# Substitutions in a minibinder for a Fulvivirga response regulator

The target was a two-component response regulator from Fulvivirga.

Target sequence: MLVDDNEIDIFINQKILEFNRFAKKLLTFNSGRTALDYLGSSALEDLPEVIFLDLNMPVIDGFRFLYEFSKFPEKIKKKSSIVILTSSDNLRDKEKVKVNVDVIQFLSKPLNDQKVDKIRMMLQKV

Starting binder sequence: SEEEARIHADYPLEQERTGLTYQVGQGALAKFTARVRAEKAKVPPGSPLDRKLNRALAQLRRYSRKAAADLPKRMADLHRDFLRDLREARSQ

Predicted structure:
Amino acid sequence: MLVDDNEIDIFINQKILEFNRFAKKLLTFNSGRTALDYLGSSALEDLPEVIFLDLNMPVIDGFRFLYEFSKFPEKIKKKSSIVILTSSDNLRDKEKVKVNVDVIQFLSKPLNDQKVDKIRMMLQKV
Amino acid sequence: SEEEARIHADYPLEQERTGLTYQVGQGALAKFTARVRAEKAKVPPGSPLDRKLNRALAQLRRYSRKAAADLPKRMADLHRDFLRDLREARSQ
């Protein structure tokens, strides 16, 4: 799942993820609201294993998204790991997400093969 | 050894994937740039939308330049990892 309000970032990162065959199904959302609604209303089998989340979105930013996600039932939160994918180089932002148990990694945009491989390896624990 | 043989077989495939991932990224940037330019041609110069489209073009150029600058570093990293993996395989 990609959550980012920037069309350029969605398009570029989607093509890179598709080429590297990272996921069988790739969902894209241009707002945190619609992504949260999907997560709250979908069957467990339809939930993404990975959410790439931008921090800098209008209306519902990435930090608000993380807060709302933390309120979901544990069975939903166990299905999805969050990767922060953002252009922000703010150390305060890194520190804030570092303590979030649902966030597995903080990466800069855009994705590349090394970043994709890193996330793939982190998800293949044992 | 079989591990050495695997490392030798994998390295050129990793190089190819890195190059193709770069090309896919540049292709996607080029396609989006063409879309922005087409929209810009429909908009009065200097309008608020024209300025937004100019910022999008600048972002696209930044991403393209960053990817181009990163590619040689990625290839050097692959080569360094390849040599390290061979050394480790030979010591076992």

All structures and effects on binding described here were computed, and none was tested by experiment.

Design 1. R17Y replaced an arginine on the binder's first helix that hydrogen-bonded to target N20 and formed a salt bridge with target D117. The substitution lowered predicted affinity relative to the starting design. The variant could not be placed reliably on the target, perhaps because neutral tyrosine cannot replace the charge pairing.

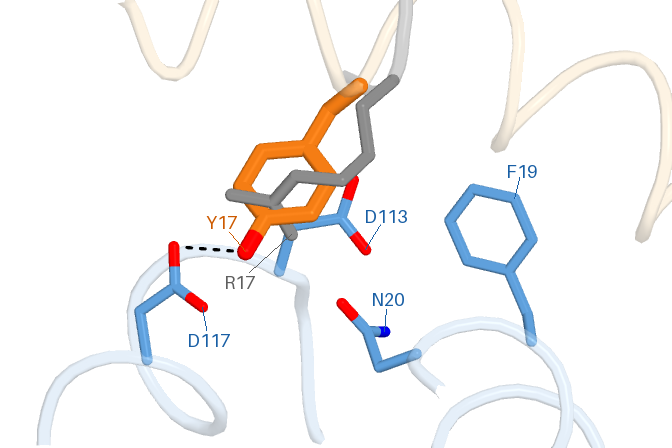
R17Y near target F19, N20, D113 and D117, with the old side chain gray, the new one orange and target residues blue. Here and below, any dashes link polar atoms that lie close in one sampled model; some don't hold up in repeat predictions, and the text doesn't count them.

Design 2. V24K/L60V/R74M changed both binder helices. V24 had rested on target K15 and F19, and L60 on target I8, while R74 paired with target D113 and touched Q114. The incumbent was predicted to remain the better binder. No dependable bound arrangement emerged, so the cost could not be assigned to any one substitution.

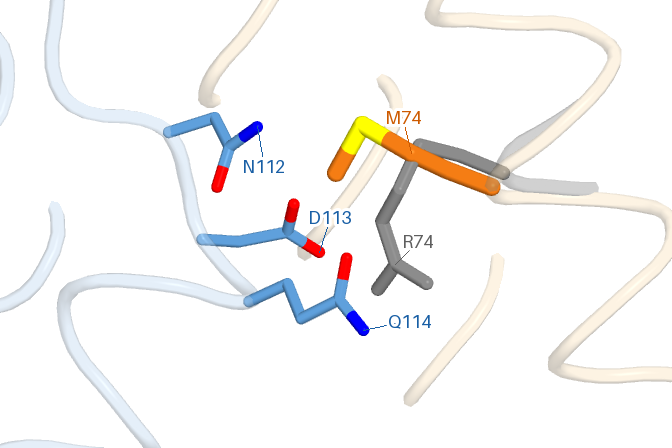
R74M near target N112, D113 and Q114, with the variant overlaid on the earlier pose.

Design 3. R74W changed only the second-helix arginine that met target D113 and Q114. Calculations indicated that it disfavored complex formation. The binder's placement was too uncertain to read contacts from, though a bulky aromatic ring may suit this polar patch poorly.

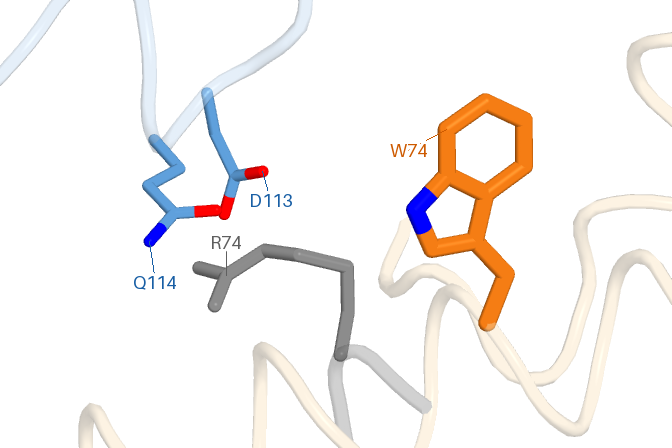
R74W near target D113 and Q114, with the variant overlaid on the earlier pose.

Design 4. A56Q lengthened a second-helix residue that only grazed target I8. Predicted affinity rose sharply, and this design became the incumbent. Q56 hydrogen-bonded to target E7 and packed against I8, while binder T21 and Q59 gained contacts with target I16 and I8, respectively. Glutamine probably had the reach to cover the isoleucine and offer its amide to the neighboring acid.

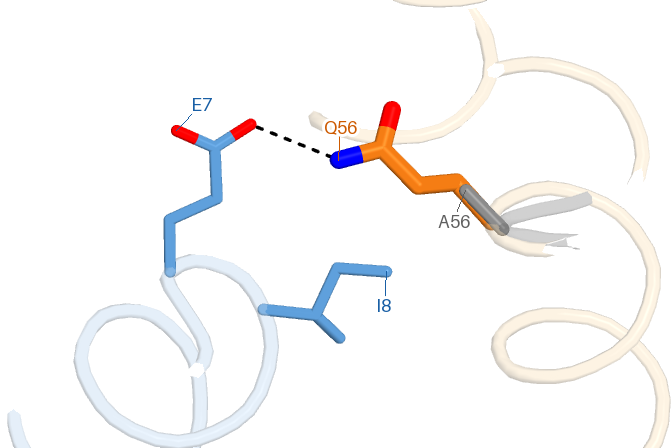
A56Q beside target E7 and I8.

Design 5. L20I/V24M/Q56N altered two first-helix residues lying against target F19, with V24 also touching target K15, and the glutamine at target E7 and I8. The incumbent was expected to bind far better. I20 had no lasting contact, M24 kept only F19, and N56 kept I8 without the E7 bond. Binder T18 also let go of target D113. Several losses may have added up.

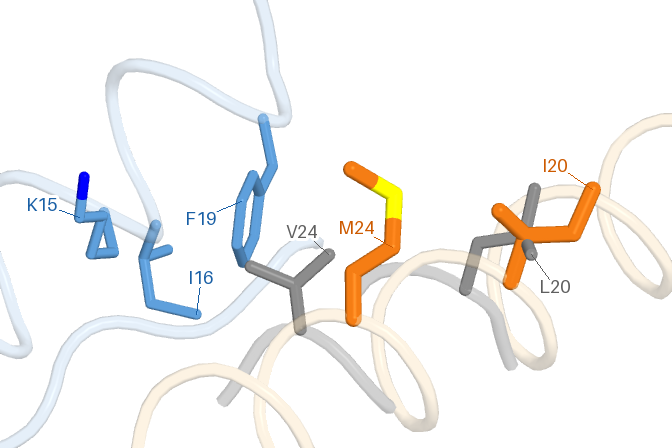
V24M and L20I near target K15, I16 and F19.

Design 6. T18N replaced a first-helix threonine that both hydrogen-bonded to and leaned on target D113. In the calculations, this strongly disfavored the complex. N18 hardly reached D113, and although binder R17 and T21 picked up contacts with that aspartate, R74 lost its salt bridge to it. Threonine's hydroxyl may provide a geometry that the longer amide could not copy.

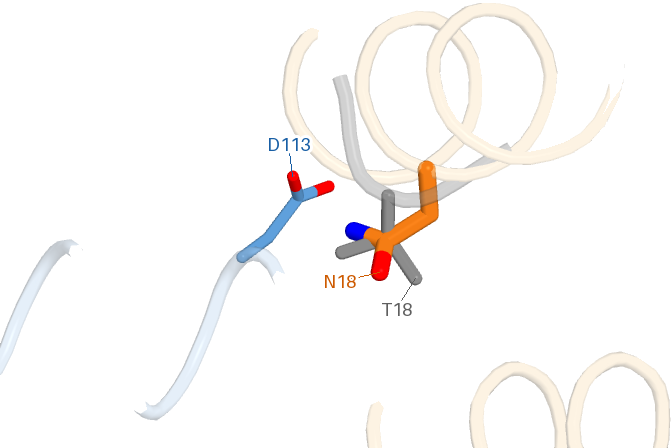
T18N beside target D113.

Design 7. L60F enlarged the second-helix leucine that sat against target I8. It cut predicted affinity steeply. The binder adopted a different pose, with F60 against target F11, which suggests that the ring did not fit where leucine had.

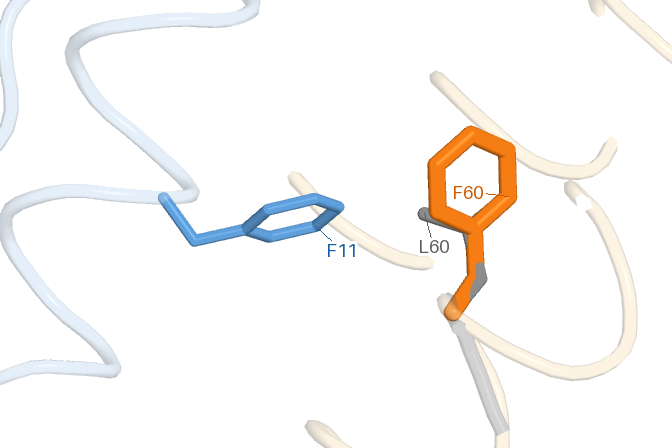
L60F beside target F11, with the earlier binder overlaid on the variant's pose.

Design 8. L29A trimmed a first-helix leucine that contacted target I12. The variant was predicted to outperform the incumbent and replaced it, carrying A56Q along. A29 only brushed I12, but binder A28 now reached that residue, while binder K31 met target F11 and binder T21 met target N112. The smaller side chain may have let the helix settle differently, outweighing losses that included binder Y63's hydrogen bond to target D9.

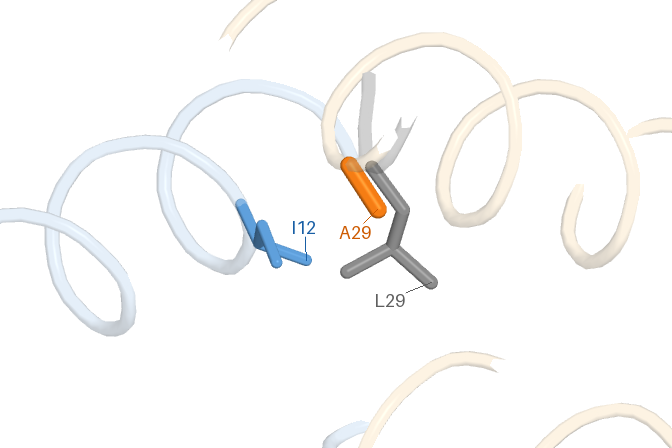
L29A beside target I12.

Design 9. K31E/R74N/M75K changed a first-helix lysine on target F11, the arginine at target D113 and Q114, and a second-helix methionine with no stable target contact. Calculations indicated that the combination favored complex formation, and all three were carried forward. E31 stayed on F11, N74 gave up the salt bridge and made a backbone hydrogen bond with Q114, and K75 remained unengaged. Binder V24 also gained target I16. No single substitution could be credited.

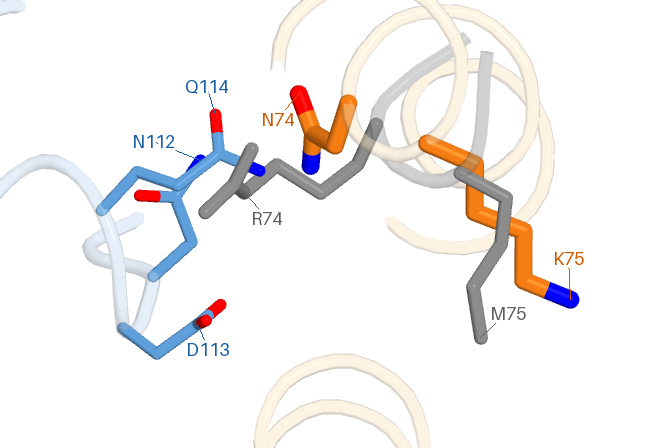
R74N and M75K with target N112, D113 and Q114.

Design 10. L20F put an aromatic ring in place of the first-helix leucine on target F19. Predicted affinity was about unchanged, so leucine stayed. F20 lay against the same target residue, suggesting that either hydrophobic side chain covered it adequately.

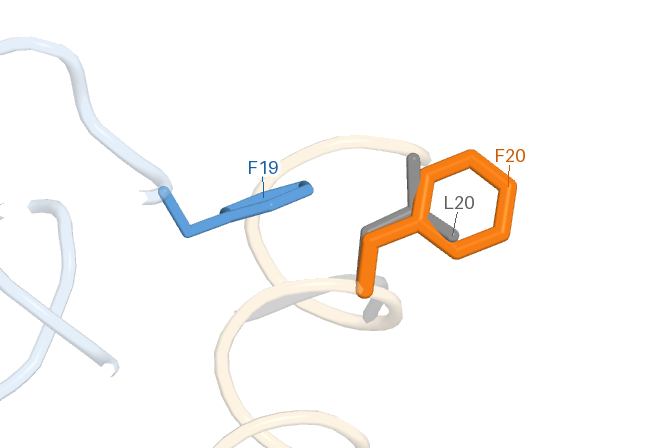
L20F beside target F19.

Design 11. Y63F removed the hydroxyl from a second-helix tyrosine resting on target I12 and P110. The incumbent was roughly matched in modeled binding and was retained. F63 kept both contacts, although binder V24 lost target I16. With the bond to target D9 already gone, the ring was probably the useful part.

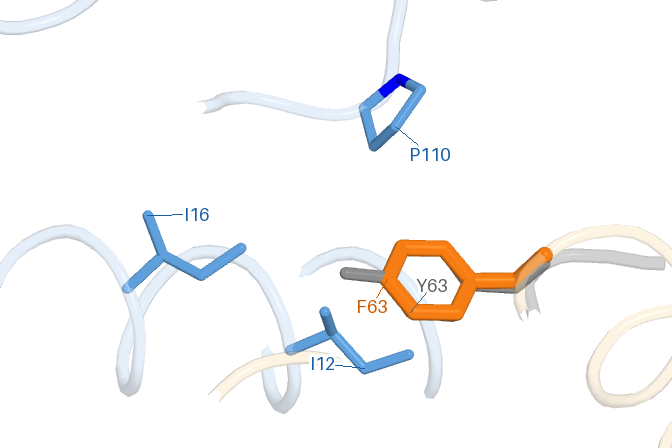
Y63F near target I12, I16 and P110.

Design 12. F32Y added a hydroxyl to the first-helix ring spanning target E7, I8 and F11. It was computed to be roughly neutral toward complex formation and was not kept. Y32 held I8 and F11 and hydrogen-bonded to E7, but binder K52 lost its salt bridge to that glutamate. One polar interaction may simply have replaced another.

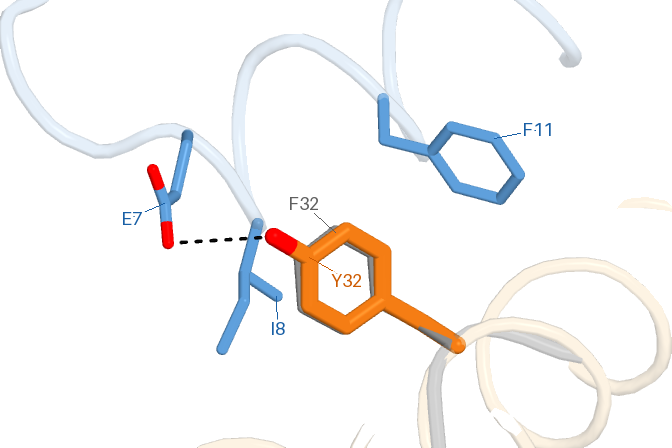
F32Y near target E7, I8 and F11.

Design 13. E31R reversed the charge of a first-helix residue lying on target F11. This left predicted affinity about where it was, and the incumbent stood. R31 only skimmed target F11 and K15, so neither charge nor close packing seemed to matter much here.

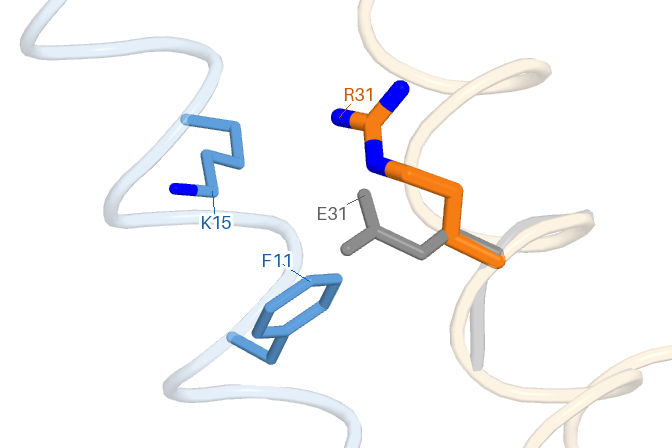
E31R near target F11 and K15.

Design 14. T18K/F32D/L78K replaced the threonine bonded to target D113, the ring on target E7, I8 and F11, and a second-helix leucine just within reach of target Q114. The incumbent remained the better predicted binder by a wide margin. K18 formed a salt bridge with D113, D32 kept only F11, and K78 had no steady partner. The bridge from binder K52 to target E7 also disappeared. An acid facing hydrophobic residues and a glutamate was plausibly costly, though its effect was not isolated.

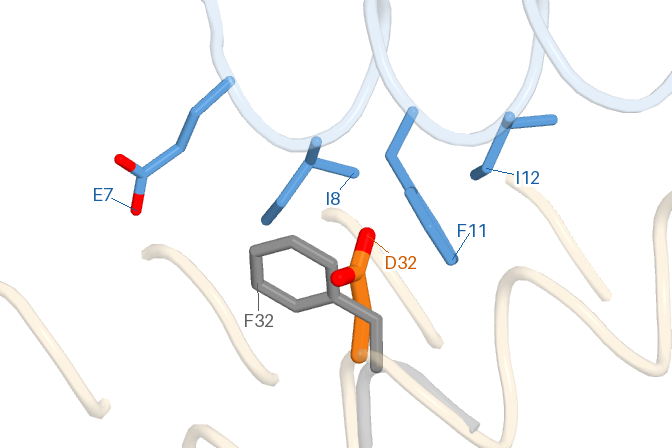
F32D near target E7, I8, F11 and I12.

Design 15. R35W exchanged a first-helix arginine that lay against target F11 in the incumbent. Calculations showed little effect on complex formation, and arginine stayed. W35 made no persistent target contact, which suggests that the original packing contributed little.

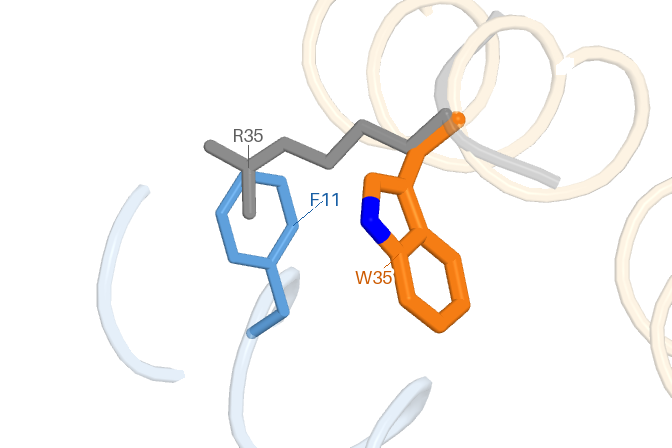
R35W with target F11.

Design 16. N74Q extended the second-helix asparagine that shared a backbone hydrogen bond with target Q114. Predicted affinity held about level, and the incumbent was kept. Q74 preserved that bond, added one to target D113, and packed against target N112 and Q114. The contacts did not explain the lack of gain.

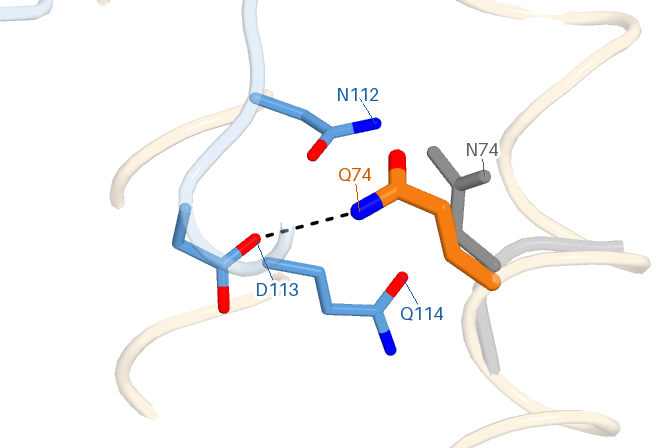
N74Q near target N112, D113 and Q114.

Design 17. R17Y/Q59M/L60V changed the arginine that engaged target N20 and D117 near the like-charged target R120, plus two second-helix residues on target I8. Of these, Q59 also hydrogen-bonded to target N6 and D9. The incumbent was predicted to bind far more strongly. Y17 bonded to target N20 and the F19 backbone and packed against F19, N20 and D113, while M59 and V60 both touched I8. Losing the D117 bridge and the glutamine's hydrogen bonds may have outweighed the new contacts.

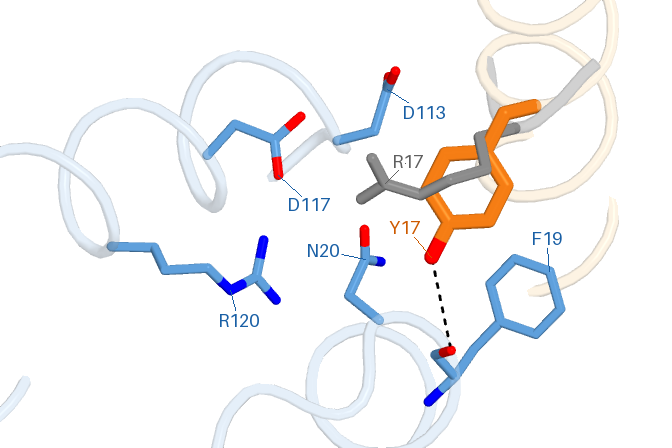
R17Y near target F19, N20, D113, D117 and R120.

The best overall was design 9, which carried L29A/K31E/A56Q/R74N/M75K. It had a confidently modeled interface and was predicted to bind far better than the start.

Final binder sequence: SEEEARIHADYPLEQERTGLTYQVGQGAAAEFTARVRAEKAKVPPGSPLDRKLNRQLAQLRRYSRKAAADLPKNKADLHRDFLRDLREARSQ

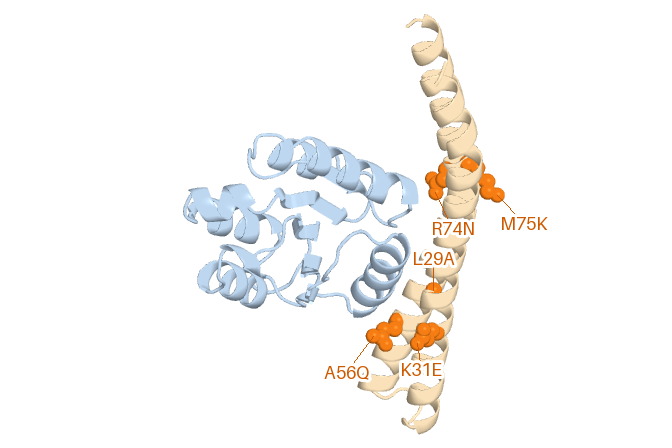
The final complex, with the target pale blue, the binder pale orange and side chains that differ from the start as orange spheres.

The predictions favored hydrophobic cover for target I8, F11, I12, I16 and F19. On the binder, that meant leucine or phenylalanine at 20, valine at 24, small alanines at 28 and 29, aromatic rings at 32 and 63, and leucine at 60.

Around that core, they favored well-placed polar partners: binder Q56 and K52 for target E7, binder Q59 for target N6 and D9, binder T18 for target D113, and binder R17 for target N20 and D117. Glutamine at 56 gave the clearest predicted gain from a single substitution. Binder positions 31 and 35 tolerated change, and 74 accepted either amide.

The calculations argued against tyrosine at 17, asparagine at 18, phenylalanine at 60 and tryptophan at 74. Charges at 24 or 32 and shorter side chains at 56 or 60 also looked unfavorable, though they appeared only alongside other substitutions.